A glutamine sits amid the greasy side chains of a helix on this target, an inorganic diphosphatase from Myxococcia. That helix, a neighboring loop and a short strand form the site for a 67-residue minibinder. The structures and binding effects described here, however plausible, are computed rather than measured.

Target: MPNLINLPSHDEDGQLQVVVEAPRGSRAKFKYDVTDQIFKFARPLCLGIAYPYDWGFVPGTREEDGDPLDAMVYHDMSTYPGVIIPSKAIGVVRLTQKEKGEKWERNDRLIVVPSDEKRWDDATALEKRVHQELEQFFVIVVMMTGKKVRIEGWEGPKAAKALIQKAVKNYDRGKK

Starting binder: DVAEYRERAKQLAAEVRKLVDSSDFGPMRALVRYLVDPLFSDDNSRERLERYIDILQQMLEYLKERQ

Backbone model:
């Protein structure tokens, strides 16, 4: 039985896969436990804050910090931890963060839509309110961990594909 | 010392509140209420106030860049 983080990054039809970790509306962070292969409660979000959309990771990928590539699924529904959403990447939010006394490090976030979504193909073209909502969410959740954070900008699907390809190569090189 | 930190936090919160009240920044508005409501600050430690100040300063920087 495969560990969820080791599933392919793309399905048989070539669609990106996102494993949901915390669903839209959750006031709690859930975390996939690789050893036990289950989702566990990690911590509550601060009062009044909830995930604005389904949040998860792309299996079969690895960032520089060893974790899978993070993704937010821009759709109106909410799902459940462990649900796999066939997706298409429409952009990336460039984000840097910093532990006290350390260097600024990149911690970019993919923006994806369900693979059958036709309305949106470029995250840079989403409404200003959507950008502000997502930026504020990312800023708040990082600040509350005691880190500094900056939103460096938004980029479209070409940049998202490049980020995914790099993370897939890193995963293939590290074999996990 | 604690009183000085508390006054600084109140001043920063007032600045942030003005910006979020004049715009559609729902998540930031919720966090401001949580941080500045006296009901959430039950021990008023210097360490806790320093954390609030740091968070409020980051919020202010973010909001000003988006004006």
């Amino acid at each position: 039985m495969p560990n969820l983080i080791n599933l392919p990054s793309h399905d048989e039809d070539g669609q990106l896969q996102v494993v949901v970790e915390a669903p839209r509306g959750s006031r709690a962070k859930f975390k996939y436990d690789v050893t036990d292969q289950i989702f566990k409660f990690a911590r509550p979000l601060c009062l009044g804050i909830a995930y604005p959309y389904d949040w998860g990771f792309v299996p079969g990928t690895r960032e520089e910090d060893g974790d899978p590539l993070d993704a937010m699924v821009y759709h109106d529904m909410s799902t459940y931890p462990g649900v796999i959403i066939p997706s298409k990447a429409i952009g990336v939010v460039r984000l840097t963060q910093k532990e006290k006394g350390e260097k600024w490090e990149r911690n970019d976030r993919l923006i994806v839509v369900p693979s059958d979504e036709k309305r949106w193909d470029d995250a840079t073209a989403l409404e200003k309110r959507v950008h502000q909502e997502l930026e504020q969410f990312f800023v708040i959740v990082v600040m509350m961990t005691g880190k500094k954070v900056r939103i460096e900008g938004w980029e479209g699907p070409k940049a998202a594909k490049a980020l995914i390809q790099k993370a897939v190569k890193n995963y293939d090189r590290g074999k996990k | 010392d604690v009183a000085e930190y508390r006054e600084r936090a109140k001043q920063l919160a007032a600045e942030v509140r003005k910006l979020v009240d004049s715009s559609d920044f729902g998540p930031m508005r919720a966090l401001v209420r949580y941080l500045v409501d006296p009901l959430f600050s039950d021990d008023n430690s210097r360490e806790r106030l320093e954390r609030y100040i740091d968070i409020l300063q980051q919020m202010l920087e973010y909001l000003k860049e988006r004006q």

The glutamine is the target's Gln136, near Val139, Ile140, Met143 and Met144. The binder meets this surface with its second and third helices and the loop preceding them. Each trial is compared with the working design, the best so far.

Problem: Claim: the Y62F variant is a better binder than the starting design. Agree or disagree?

Solution: Agree; it is predicted to bind better. The binder's Tyr62, on helix 3, hydrogen-bonds to the target's Glu135 and rests against Gln136 and Val139. Phenylalanine gives up that bond but lies against all three, suggesting that the ring matters more than the hydroxyl. Y62F is kept.

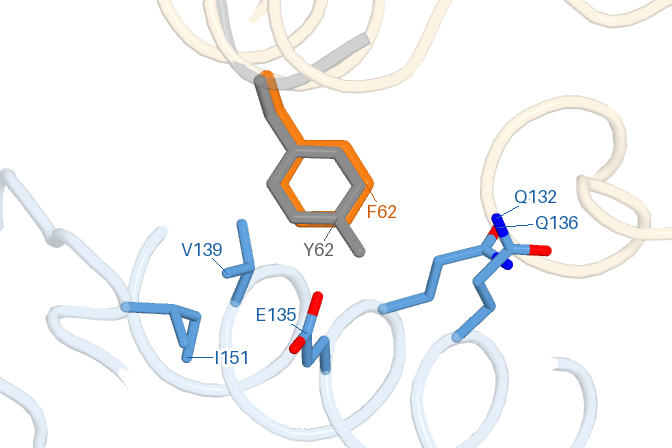
Y62F beside the target's Glu135, Gln136 and Val139, with the old side chain gray, the new one orange and target residues blue. Here and below, any dashes link polar atoms that lie close in one sampled model; the text follows the consensus of the predictions, so the two can differ.

Problem: In which direction does D24E shift affinity for the target?

Solution: Downward, by prediction. The binder's loop residue Asp24 touches the target's Gln132 and makes a backbone hydrogen bond to Gln136. Glutamate only grazes them, perhaps because its extra length fits the loop poorly. Asp24 stays.

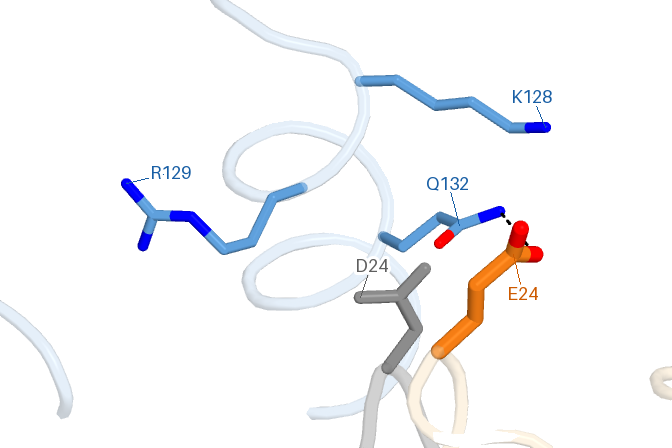
D24E near the target's Arg129 and Gln132.

Problem: Are P27Q and M59K together expected to enhance or reduce affinity?

Solution: They are expected to reduce it greatly. The binder's Pro27, on helix 2, lies against the target's Gln136, and Met59, on helix 3, against Met143. The variant has no reliable modelled placement. Burying lysine's charge could be costly, but neither change is isolated, and both are dropped.

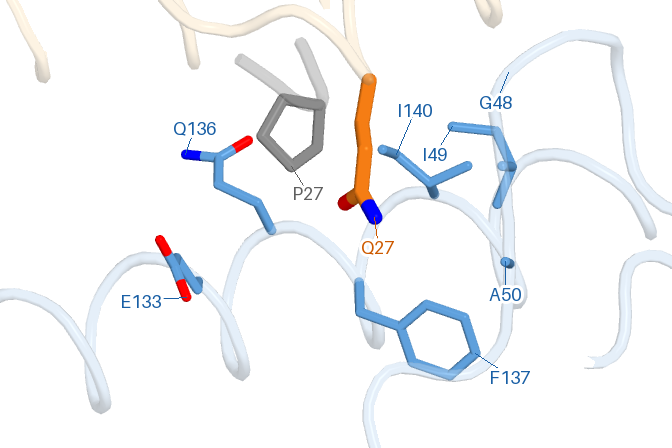
P27Q near the target's Ile49, Gln136 and Phe137.

Problem: Should the P27L variant be considered a downgrade from the working design?

Solution: No, it is a predicted upgrade. Proline touches only the target's Gln136, whereas leucine also reaches Ile49 and Phe137 and forms a backbone hydrogen bond to Gln136. It plausibly fills a hydrophobic patch that proline leaves open. P27L is kept.

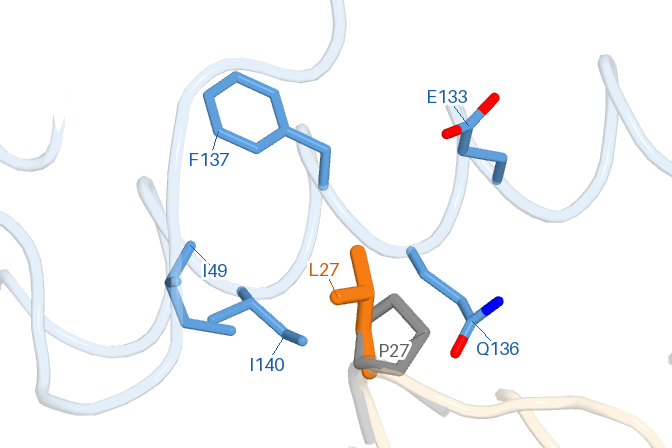
P27L among the target's Ile49, Gln136, Phe137 and Ile140.

Problem: Could you tell me whether D24Y, M28F and Y34I together improve affinity?

Solution: No, predicted affinity drops sharply. The binder's Tyr24 engages the target's Arg129, Gln132 and Gln136, which aspartate only brushes in this model. On helix 2, Phe28 retains methionine's contacts with the target's Gln136, Val139 and Ile140, and Ile34 retains tyrosine's with Leu47. The contacts do not explain the drop, and all three changes are discarded.

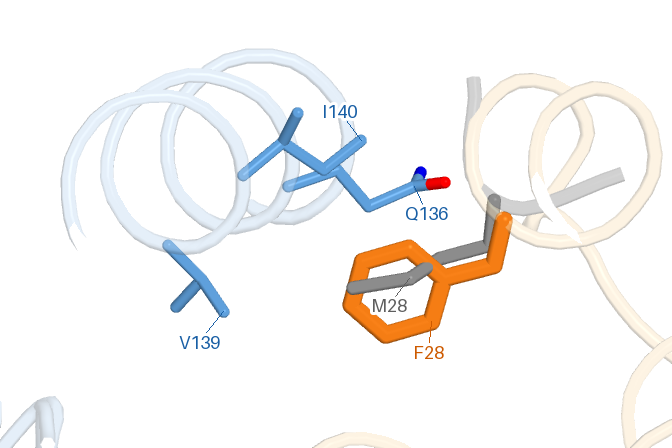
M28F facing the target's Gln136, Val139 and Ile140.

Problem: Explain what P38Q and R51F do to binding.

Solution: They enhance predicted binding. The binder's position 38, on helix 2, has no lasting target contact either way. On helix 3, Arg51 hydrogen-bonds to the backbone of the target's Met144, while Phe51 nestles against that residue. A nonpolar neighbor may suit the methionine, though P38Q could also help by freeing its helix of a proline. Both are kept.

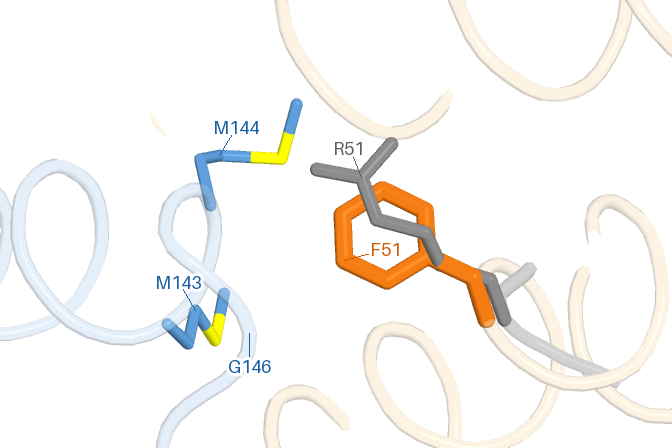
R51F beside the target's Met143, Met144 and Gly146.

Problem: Claim: the F51L variant binds better than the working design. Agree or disagree?

Solution: Disagree; the prediction is about equal. Leucine loses the contact with the target's Met144 and only skims Gly146, and the binder's Glu65 loses a salt bridge to the target's Arg150. An aromatic ring therefore seems dispensable here, but with nothing gained, Phe51 stays.

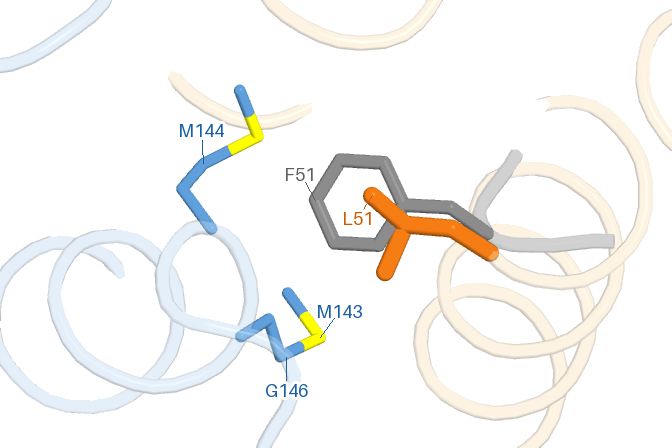
F51L beside the target's Met144 and Gly146.

Problem: Predict which way E61D, E65Q and R66M move affinity.

Solution: Affinity likely falls. On helix 3, the binder's Glu61 and Glu65 form salt bridges with the target's Arg150, and Arg66 forms one with Glu135. Shorter Asp61 loses steady contact, while neutral Gln65 and Met66 merely graze the target's Ile151 and Glu135, respectively. Lost charge pairing is a reasonable explanation, and the changes are dropped.

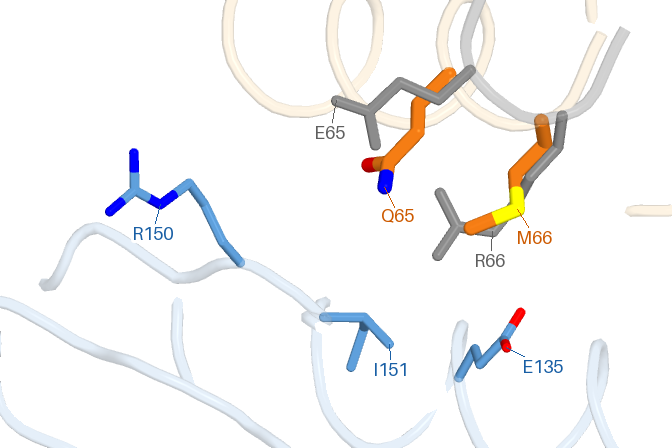
R66M and E65Q near the target's Glu135, Arg150 and Ile151.

Problem: Is the combination M28Q, A30T and L31F expected to be affinity-enhancing or affinity-reducing?

Solution: It is expected to be strongly reducing. All three sit on helix 2. Gln28 still touches the target's Gln136 but loses methionine's backbone hydrogen bond and its contacts with Val139 and Ile140. Thr30 reaches the target's Gly48 and Ile49, where alanine has no steady contact. Phe31 keeps leucine's contact with the target's Ile140 but trades Leu47 for Cys46 and Met144. Lost hydrophobic cover or crowding by the ring could be responsible. The set is discarded.

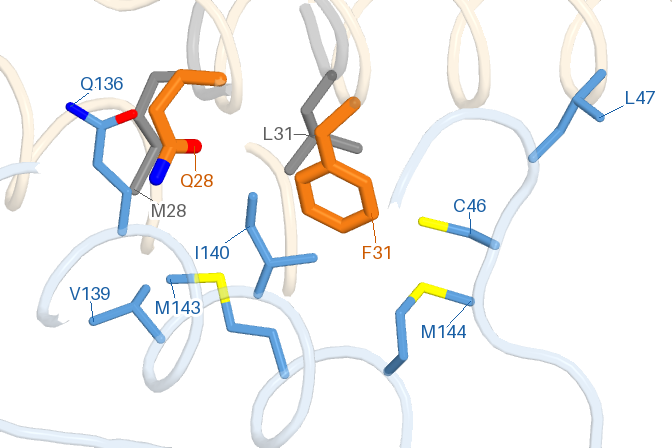
L31F and M28Q near the target's Cys46, Gln136, Ile140 and Met144.

Problem: We would like to know whether the variant with F25Y, Q58E and R66N is a downgrade.

Solution: Yes, a large predicted downgrade. The binder's loop residue 25 touches the target's Gln132 and Gln136 either way. On helix 3, Gln58 hydrogen-bonds to the backbone of the target's Lys147 and Val149; glutamate exchanges these bonds for salt bridges with Lys148 and Arg150. Asn66 loses the target's Glu135, and the binder's Asp54 loses its bridge to Lys148. The new charge pairs apparently cannot offset the losses, so nothing is kept.

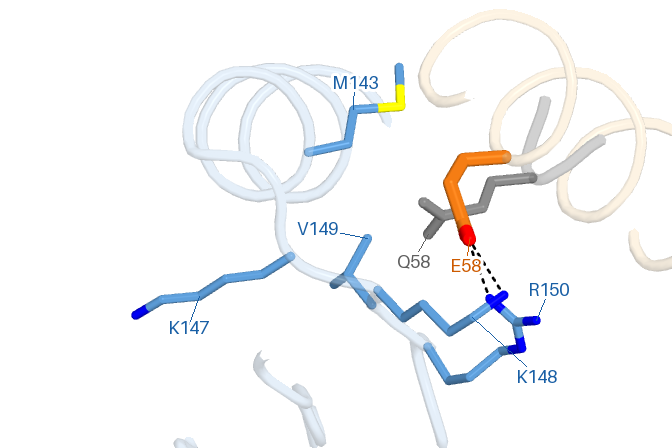
Q58E beside the target's Lys147, Lys148, Val149 and Arg150.

Problem: Does L27P improve this binder's affinity?

Solution: No, computed affinity drops. Restoring proline removes the contact with the target's Phe137 and the backbone hydrogen bond to Gln136; proline has no backbone NH to donate. This agrees with the earlier trial of P27L, and Leu27 stays.

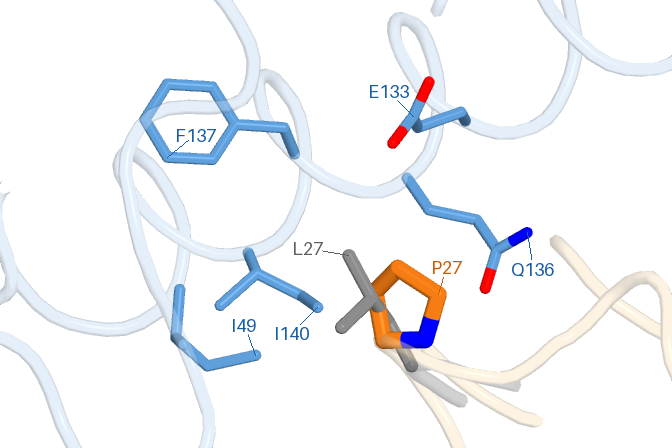
L27P near the target's Gln136 and Phe137.

Problem: Explain how L31I affects binding.

Solution: It impairs predicted binding. Both side chains touch the target's Leu47 and Ile140, but the binder's Leu27 shifts from Phe137 to Ile140, and Asp24 loses a salt bridge to the target's Arg129. Isoleucine branches closer to the backbone, which may disturb the fit of helix 2. Leu31 stays.

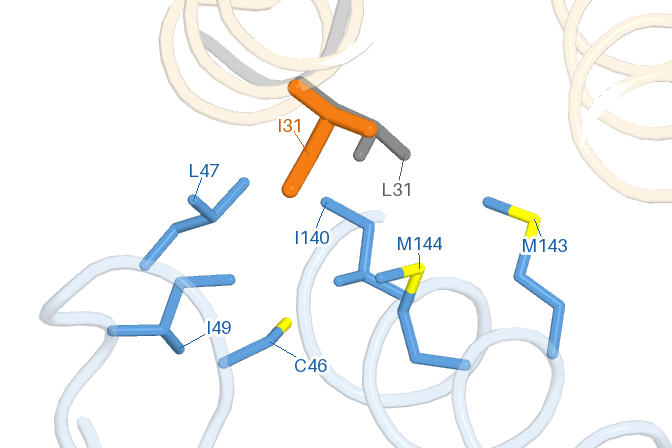
L31I between the target's Leu47 and Ile140.

Problem: Claim: the variant with M28L and F51L is a better binder than the working design. Agree or disagree?

Solution: Disagree; it is predicted to bind worse. Leu28 keeps the target's Gln136 and Ile140 but misses Val139, while Leu51 gives up Met144 and only brushes Met143 and Gly146. Since F51L alone makes little difference, M28L is the likelier cause, perhaps for want of methionine's reach. Neither is kept.

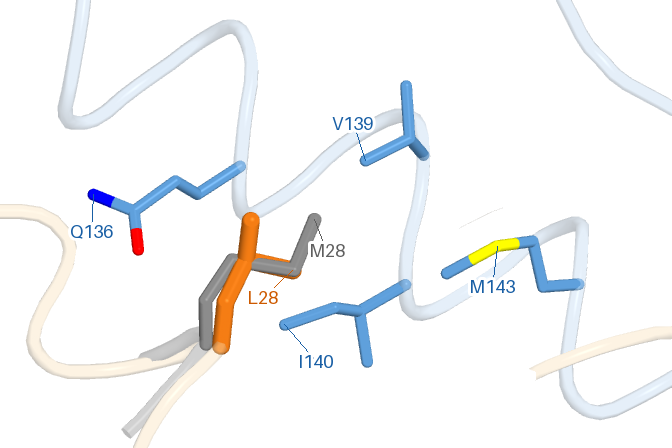
M28L facing the target's Gln136, Val139 and Ile140.

Problem: In which direction do L63A and R66H shift affinity?

Solution: Downward, in the prediction. The binder's position 63, on helix 3, makes no steady target contact either way, although alanine might weaken the binder's own packing. Histidine replaces arginine's salt bridge to the target's Glu135 with a hydrogen bond, probably a weaker link. Both changes are dropped.

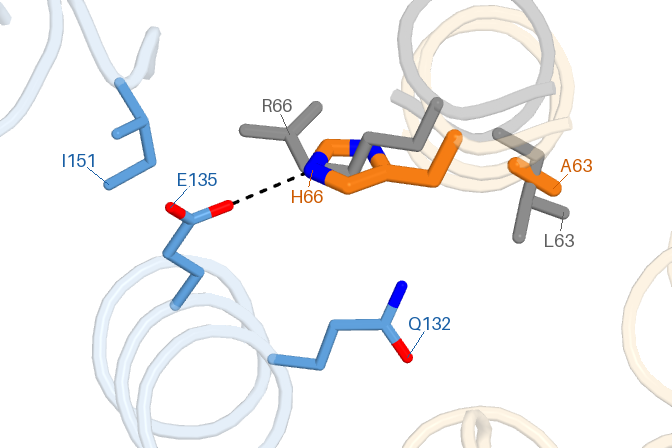
R66H and L63A near the target's Gln132 and Glu135.

Problem: Should we expect Q58R and R66L to enhance or reduce affinity?

Solution: Expect a large reduction. No dependable bound arrangement emerges, so any explanation is tentative. Arginine would replace the binder's Gln58 with a positive charge near the target's Lys148 and Arg150, and leucine cannot pair with Glu135. Neither is kept.

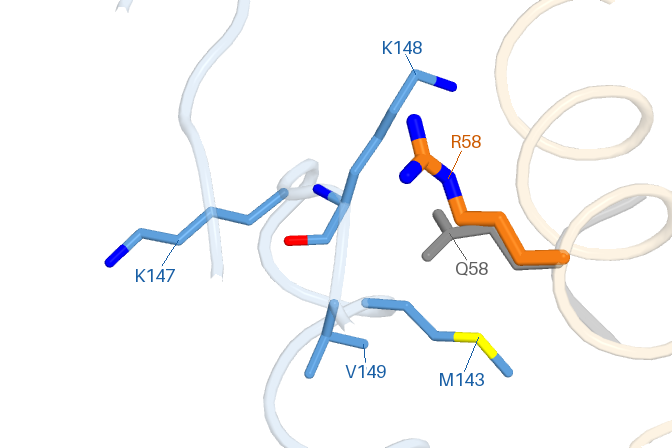
Q58R, laid onto the working design's pose, near the target's Met143, Lys147 and Lys148.

Problem: Is the variant with F25T and L27I a downgrade from the working design?

Solution: Yes, a steep one by prediction. The binder's Thr25 scarcely reaches the target's Gln136, whereas phenylalanine covers both it and Gln132. Ile27 adds contacts with the target's Glu133 and Ile140 but lacks leucine's backbone hydrogen bond to Gln136. The salt bridges to the target's Arg150 also vanish. Either change might unsettle the fit, and both are dropped.

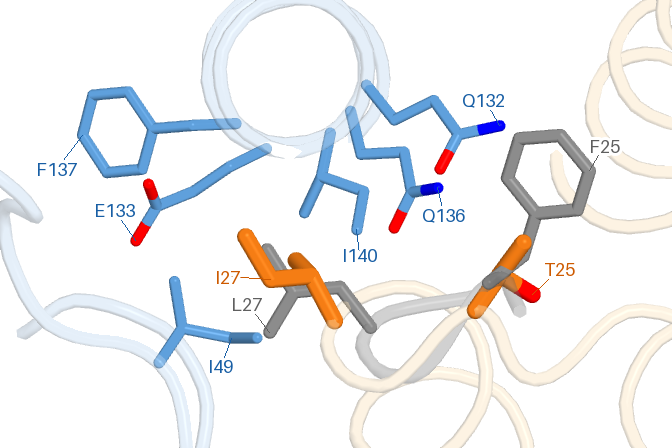
L27I and F25T near the target's Gln132, Gln136 and Phe137.

Problem: I'd be obliged to learn whether R8K, S23P and A30T improve affinity.

Solution: Yes, predicted affinity improves. The binder's positions 8, on helix 1, and 23, in the loop, have no steady target contact before or after. Thr30, unlike alanine, settles against the target's Gly48 and Ile49, while the binder's Leu27 gains Ile49 and Tyr34 gains Cys46. Better coverage of this target loop may help, as may stiffening of the binder's loop by proline. No change is isolated, and all three are kept.

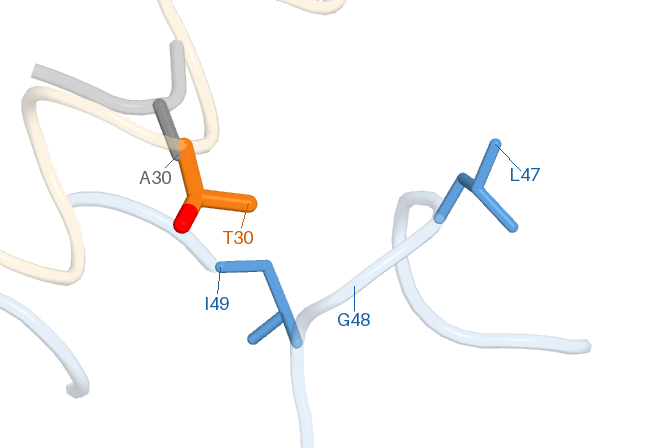
A30T beside the target's Leu47, Gly48 and Ile49.

This design is the best overall. It carries R8K, S23P, P27L, A30T, P38Q, R51F and Y62F, has a confidently modelled interface, and is predicted to bind far better than the start.

Final binder: DVAEYREKAKQLAAEVRKLVDSPDFGLMRTLVRYLVDQLFSDDNSRERLEFYIDILQQMLEFLKERQ

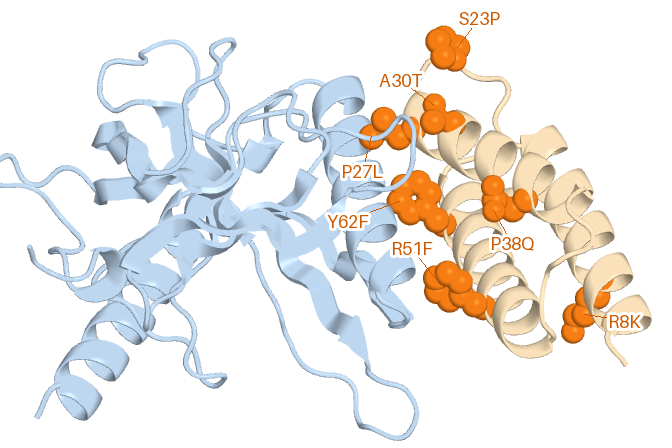
The final complex, with the target pale blue, the binder pale orange and side chains that differ from the start as orange spheres.

The predictions favor a binder that surrounds the target's Gln136 with nonpolar side chains while hydrogen-bonding to it through the backbone. Binder Leu27 reaches the target's Ile49 and Phe137, Met28 spans Val139 and Ile140, Leu31 meets Ile140, and Phe62 covers Val139. Binder Ile55 and Met59 shield the target's Met143, and position 51 accepts phenylalanine or leucine. Thr30 and Tyr34 cover the target's loop from Cys46 to Ile49.

Around this core, the models favor retaining Asp24 in the binder's loop, neutral Gln58 against the target's backbone, Asp54 opposite its Lys148 and Arg66 opposite its Glu135. They disfavor glutamate at binder position 24, proline at 27, isoleucine at 31 and tyrosine at 62. On the weaker evidence of combined changes, they also advise against replacing Met28, charging positions 58 or 59, shrinking Phe25 or removing the charge at 66.